The starting design is an 80-residue helical minibinder that rests against a NadR/Ttd14 AAA domain-containing protein from Dothideomycetes, mainly through its first and fourth helices. All structures and outcomes here are computed predictions, untested by experiment.

Target sequence: MSNAAPKNIFIIGAQCTGKTTLVEALADFYASRQVEPPPKIVSEVARNVMRRVDIHRHDIANTPERCLVLQEAIIQAQYDAESDLEVRRSWYISDRSGLDPVVYARLLVGEEGKQRLLELPTYSILEERMKQGLVFVCEAGCSWLVDDGTRLMPKDQEEWRRIDQAFRQLLQERGIEYVLVPSSVVGMRDRVDIVVKHF

Starting binder: SKKPSEEEIREVKLAFTSDDELEEEIKYIDVFAEIIAKFSGNYPKIKEKARDRFDSEEEKEKAEEMLDDYRLIFIILGFN

Predicted structure:
């Protein structure tokens, strides 16, 4: 057993790309291999956010300042969840990251919204944690997920591609190295293998 | 788990609906929670099913607007 703590794993990308199922499969993989210490899972942080913000459904597309309030709250929630595990000396697999809200702020508000989030001290810490960890982008265009029947589907292929490109572009701009989990890789075992090879 | 339950979908929609609008909008929210939880298909077909639950064009247009707004919220909150 190595004494060095494993690198944290961040699974990110557009909606309907199998992120959550991959995170669950990775947790099962490490449990079956009896990896010590086992990873913790960071997920579902947005639930606590929606209880603390007073945001109306119209605000996301129509009120840039209110959209940014939501994205800032999500960044804070991600920071709190990761920091709790860092203090406990736990390594983790995160379903989404601090980058995700910045991607959506850029798409919904523009460069000014992106820049505002990048300047948050909490974001700087989240970004450094990603740079010290392993980042995987689940590529959009998974035709097999479209037929699965377990997910909310993308609005159209152009939106799906645009969000996918926004994740990759922002990672490149921030100098965050990442590994692509290609949409052509269908089997969950094969998707897990892509991540595990870099562990 | 992987797909949110009907109750989880409803909880999210209610969190982003003002108290002033709740009485008017609850019938749409309940329909959306049912359709999204039970129907698997592309988003245009989900919108078509939602529209079909209402009689007037005004209600159908409202349903589409609300569904579009909530879809963006689901994407941001990390629902797949």

On binder helix 1, Val12, Ala15 and Phe16 gather around the target's Met50, while Glu8 and Glu11 pair with its Arg47 and Arg51. Helix 4 lays Leu72, Ile73, Ile75, Ile76 and Leu77 across a largely nonpolar target surface that includes Ala46, Ile60, Tyr104 and Leu108. The target's Arg57 is a hub, touching both helices and forming salt bridges with the binder's Glu25 and Asp69. This design is the first baseline, and any variant that improves on the baseline replaces it. All substitutions are in the binder.

The variant p.Glu21Asp/p.Ser40Gly/p.Asp69Gln gives a predicted loss. In the baseline, Glu21 hydrogen-bonds to target His56, Ser40 touches target Gly149, and Asp69 engages target Arg57 and His58. The variant cannot be placed reliably, so its contacts are unknown. Removing a negative charge beside the arginine may contribute, but the three effects cannot be separated.

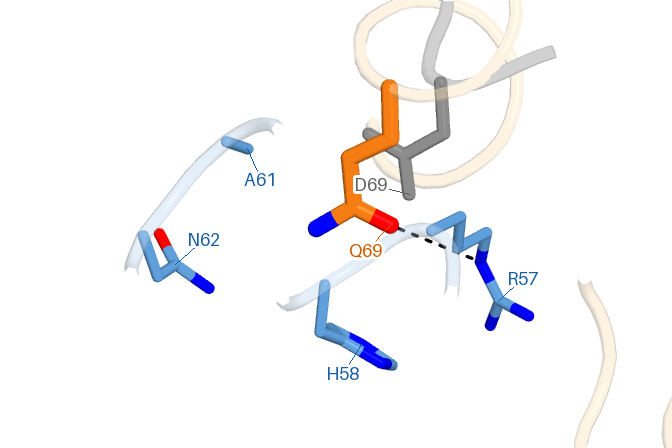
The site of p.Asp69Gln, with the old side chain gray, the new one orange, and target Arg57, His58, Ala61 and Asn62 blue. Each close-up shows one of several predicted models, with close polar atoms joined by dashes; the text goes by what most predictions agree on, which may be fewer bonds.

With p.Phe74His, the predicted loss is large. Phe74 lies against target Leu152, and the histidine version finds no dependable binding position. A smaller, more polar ring is probably a poor partner for that hydrophobic side chain.

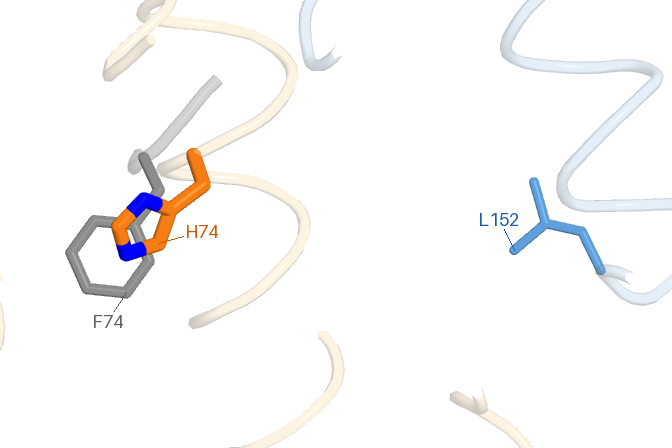
The substitution p.Phe74His beside target Leu152.

Combining p.Ser18Asp/p.Tyr43Arg/p.Ile76Tyr brings a large predicted loss and leaves the docking uncertain. Ser18 originally grazes target His56, Tyr43 meets target Lys155, and Ile76 nestles among target Ile60, Leu70, Tyr104 and Leu108. Tyrosine may be too bulky for this pocket, and arginine may repel the lysine.

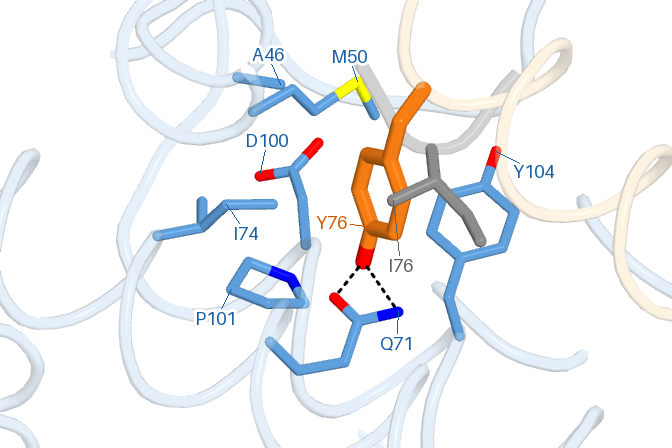
The substitution p.Ile76Tyr among target residues including Ala46, Met50, Ile74 and Tyr104.

For p.Val12Glu/p.Glu25Ser/p.Phe79Ala, a large loss is also predicted. The original residues contact target Met50, Arg57 and Arg47, respectively, and no trustworthy complex emerges without them. Each change has a plausible cost: charge against methionine, a missing salt bridge, or a lost aromatic surface.

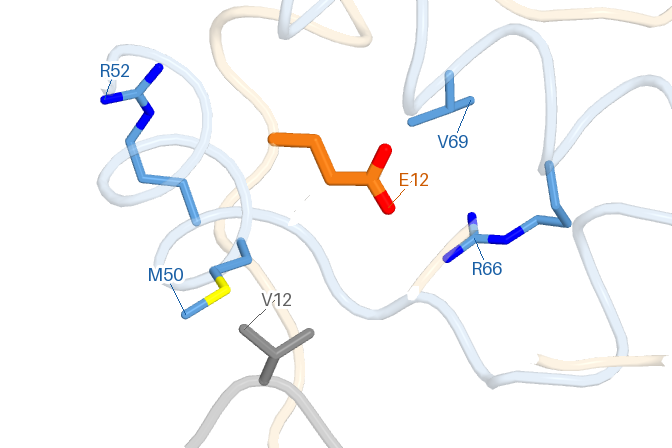
The substitution p.Val12Glu, overlaid on the baseline pose, with target Met50, Arg52, Arg66 and Val69.

The substitution p.Lys3Arg yields a predicted gain and enters the baseline. Where lysine leaned on target Thr150, arginine hydrogen-bonds to the backbone of target Gly149. The binder's Pro4 and Ile36 also come to rest on target Arg151. This closer hold on the loop apparently outweighs having two arginines near each other.

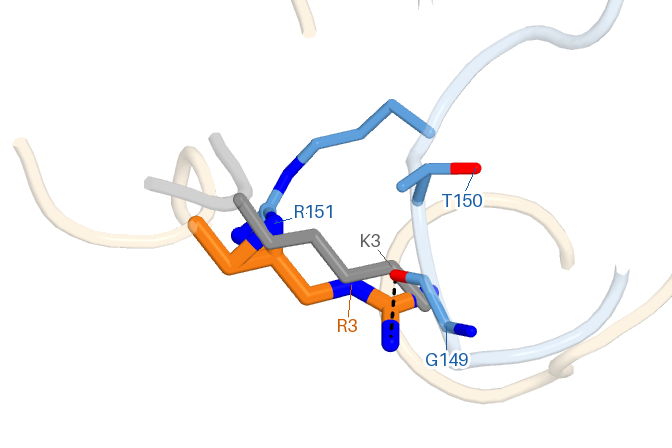
The substitution p.Lys3Arg beside target Gly149, Thr150 and Arg151.

Introducing p.Gly41Lys leads to a predicted loss. Glycine only brushes target Met153, and lysine does little more at target Asp147. Binder Leu72 reaches target Leu108, but the recently gained packing on target Arg151 disappears. Glycine may permit a loop shape that lysine disfavors.

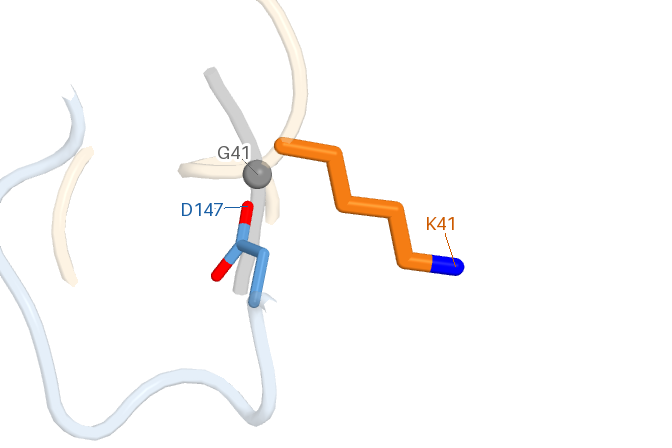
The substitution p.Gly41Lys near target Asp147.

The variant p.Val12His/p.Asp69Leu/p.Ile73Arg suffers a large predicted loss, and its placement is unresolved. Asp69 and Ile73 both flank target Arg57 in the baseline, so removing the acid and adding a positive charge probably makes that site repulsive. Histidine also puts a polar ring where valine met target Met50.

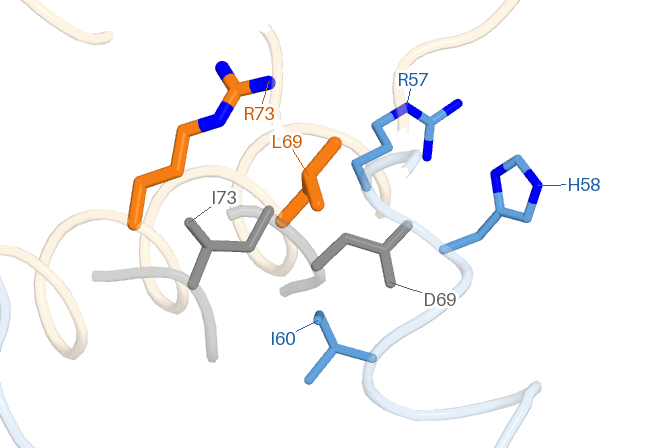
The substitutions p.Ile73Arg/p.Asp69Leu, overlaid on the baseline pose, with target Arg57, His58 and Ile60.

With p.Glu21Asp/p.Tyr70Trp/p.Phe79Leu comes a large predicted loss. Position 21 gives up a marginal contact with target Arg57, while Trp70 stays against that arginine. Position 79 leaves target Arg47 and merely skims target Leu152. Elsewhere, binder Phe16 and Leu72 lose packing, and the backbone of binder Ile76 loses its hydrogen bond to target Arg96, suggesting that the wider interface has shifted.

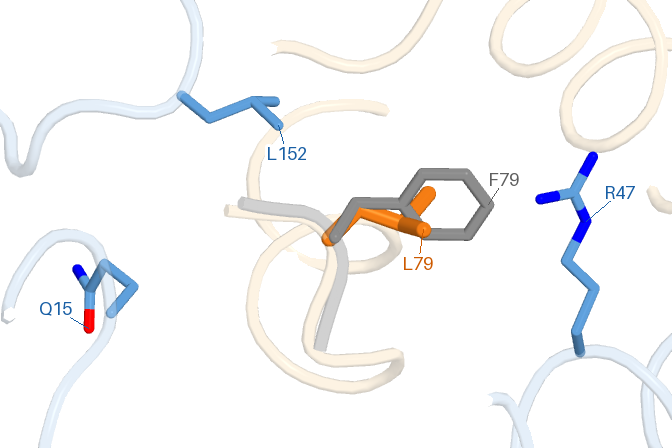
The substitution p.Phe79Leu with target Gln15, Arg47 and Leu152.

The set p.Glu8Thr/p.Glu21Leu/p.Asp69Leu produces a large predicted loss, with no credible bound arrangement. It removes three acids, including the salt-bridge partners of target Arg47 and Arg57, which likely spoils the match to this basic surface.

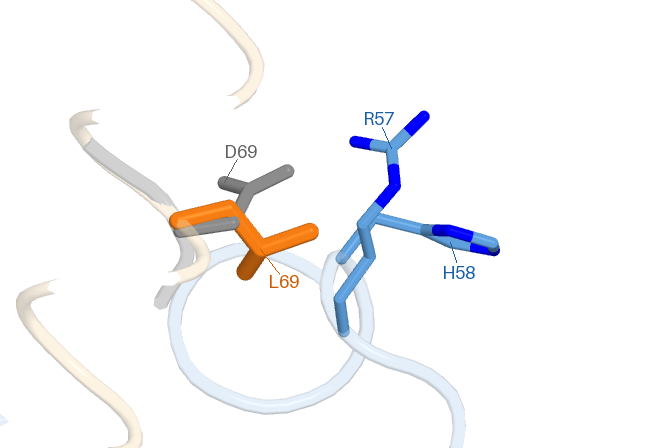
The substitution p.Asp69Leu, overlaid on the baseline pose, with target Arg57 and His58.

Next, p.Ile73Val/p.Leu77Ile/p.Phe79Leu delivers a predicted gain, and all three substitutions carry forward. Val73 still meets target Arg57, and Leu79 stays on target Arg47. Ile77 keeps leucine's contacts with target Ala46 and Met50 and adds Arg47. Binder Phe16 extends to target His56 and Leu70, while target Arg57 exchanges its salt bridge with binder Asp69 for a hydrogen bond with binder Tyr70. Modest reshaping of nonpolar side chains seems to improve the fit, though no single change can claim the credit.

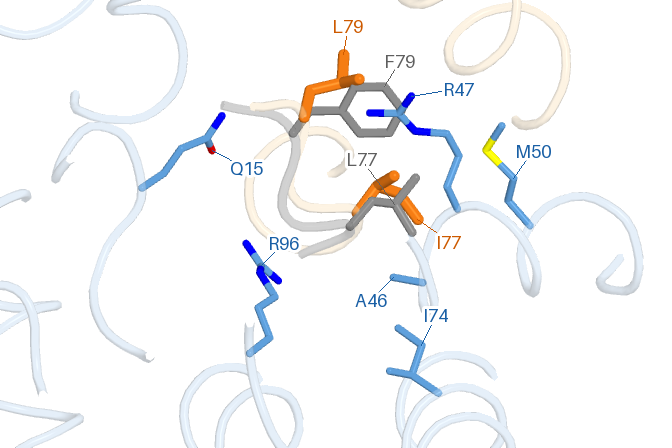
The substitutions p.Leu77Ile/p.Phe79Leu with target residues including Ala46, Arg47 and Met50.

The variant p.Ile46Val/p.Ile75Met/p.Leu79Phe is predicted to be about neutral, so the baseline stands. Position 46 remains at the fringe of target Leu152, and position 79 remains on target Arg47. Met75 keeps target Tyr104 but trades Met153 for Gln15 and Leu108, and binder Glu21 gains a salt bridge to target Arg57. Added contacts need not mean a better interface.

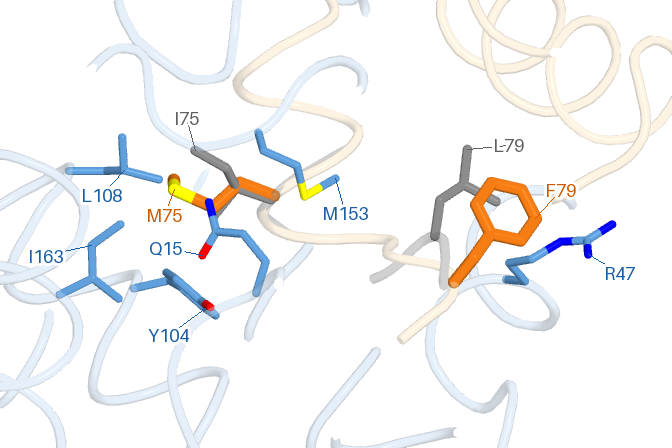
The substitutions p.Ile75Met/p.Leu79Phe with target residues including Gln15, Arg47, Tyr104 and Leu108.

For p.Leu72Phe/p.Ile75Met/p.Leu79Phe, the result is a large predicted loss. In the baseline, Leu72 touches target Ile60, Ala61 and Leu108, one helical turn from binder Ile75. Since Met75 and Phe79 were just tolerated, Phe72 or its pairing with Met75 may be responsible, but the modelled complex is too uncertain to show how.

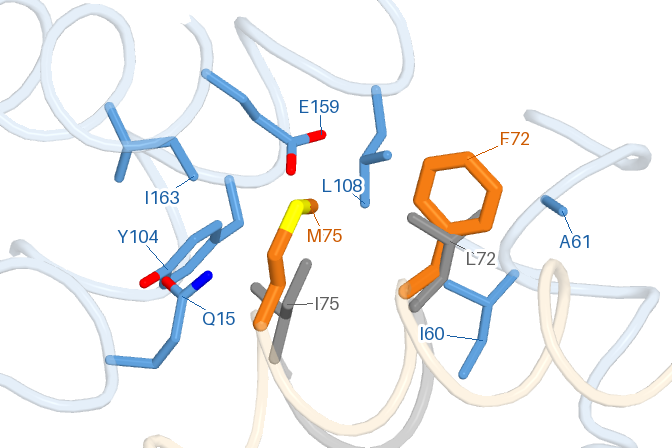
The substitutions p.Ile75Met/p.Leu72Phe with target residues including Ile60, Ala61, Tyr104 and Leu108.

The combination p.Lys13Val/p.Leu72Phe/p.Leu79Phe gives a predicted gain and becomes the baseline. Phe72 covers the same target residues as leucine, Phe79 keeps target Arg47, and neither residue at position 13 makes lasting contact. Binder Ile36 and Tyr43 gain backbone hydrogen bonds to target Arg151 and Leu152, although binder Ile75 loses its bond to target Arg96 and binder Ile76 leaves target Ile60. Phe72 is therefore acceptable here. It may have crowded Met75 in the previous variant, or Val13 may help indirectly; the contacts do not decide.

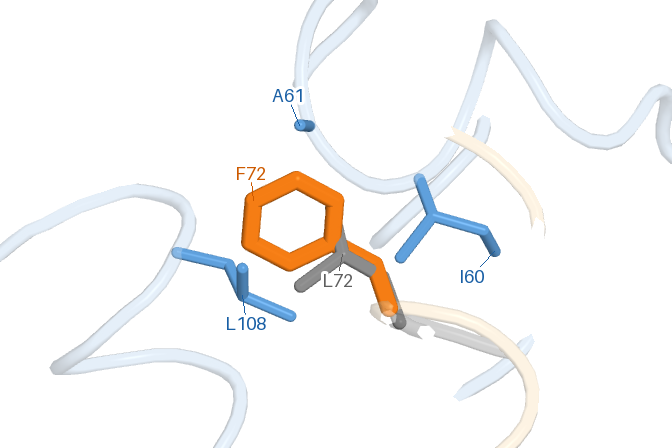
The substitution p.Leu72Phe with target Ile60, Ala61 and Leu108.

Making p.Phe16Asn/p.Asn42Tyr/p.Asp69Trp causes a large predicted loss, with no convincing docked model. Phe16 spans target Met50, Ile55, His56, Arg57 and Leu70, a surface that small, polar asparagine is unlikely to cover. Tryptophan may also crowd target Arg57 and His58, where Asp69 sat. Asn42 had only a glancing contact with target Leu152.

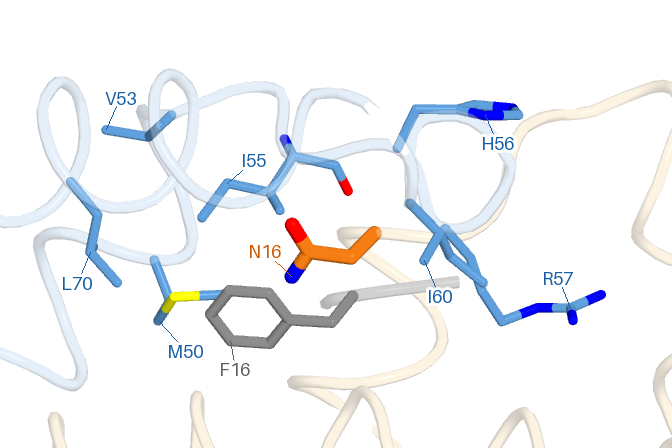
The substitution p.Phe16Asn with target residues including Met50, Ile55, His56, Arg57 and Leu70.

On its own, p.Ser18Asn results in a large predicted loss. Asparagine settles against target His56, which serine scarcely reached, and binder Asp69 regains its salt bridge. However, binder Arg3 and Ile36 lose their hydrogen bonds to target Gly149 and Arg151. A closer local contact may thus come at the expense of the hold on a distant loop.

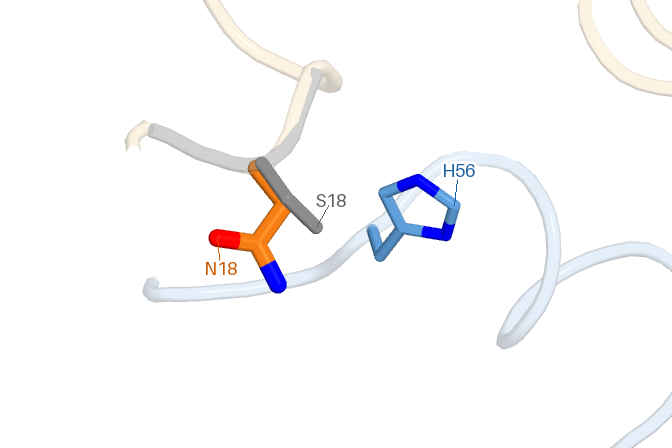
The substitution p.Ser18Asn beside target His56.

The best design overall carries p.Lys3Arg/p.Lys13Val/p.Leu72Phe/p.Ile73Val/p.Leu77Ile, with position 79 back to phenylalanine. It shows a large predicted gain over the start, and its interface is modelled with confidence.

Final binder: SKRPSEEEIREVVLAFTSDDELEEEIKYIDVFAEIIAKFSGNYPKIKEKARDRFDSEEEKEKAEEMLDDYRFVFIIIGFN

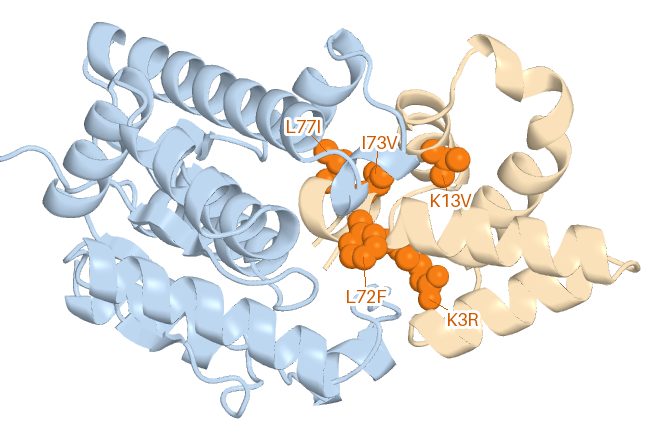
The final complex, with the target pale blue, the binder pale orange, and side chains that differ from the start as orange spheres.

The predictions favor a binder that holds three regions of this target together. The nonpolar surface from target Met50 to Tyr104 and Leu108 suits an aromatic ring at binder position 16, valine at 12, and well-fitted hydrophobic side chains at 72 and 75 to 77, with phenylalanine or leucine at 79. Target Arg57 suits a surround of acids at binder positions 25 and 69, tyrosine at 70 and a compact aliphatic residue at 73. The target loop from Gly149 to Met153 suits arginine at binder position 3, phenylalanine at 74, and backbone hydrogen bonds from 36, 37 and 43.

The predictions disfavor polar groups at the hydrophobic contacts, lysine in place of binder Gly41, and asparagine in place of binder Ser18. Less certainly, because these changes came in groups, they also argue against replacing binder Asp69, adding positive charge near target Arg57, enlarging binder position 76, or pairing binder Phe72 with Met75.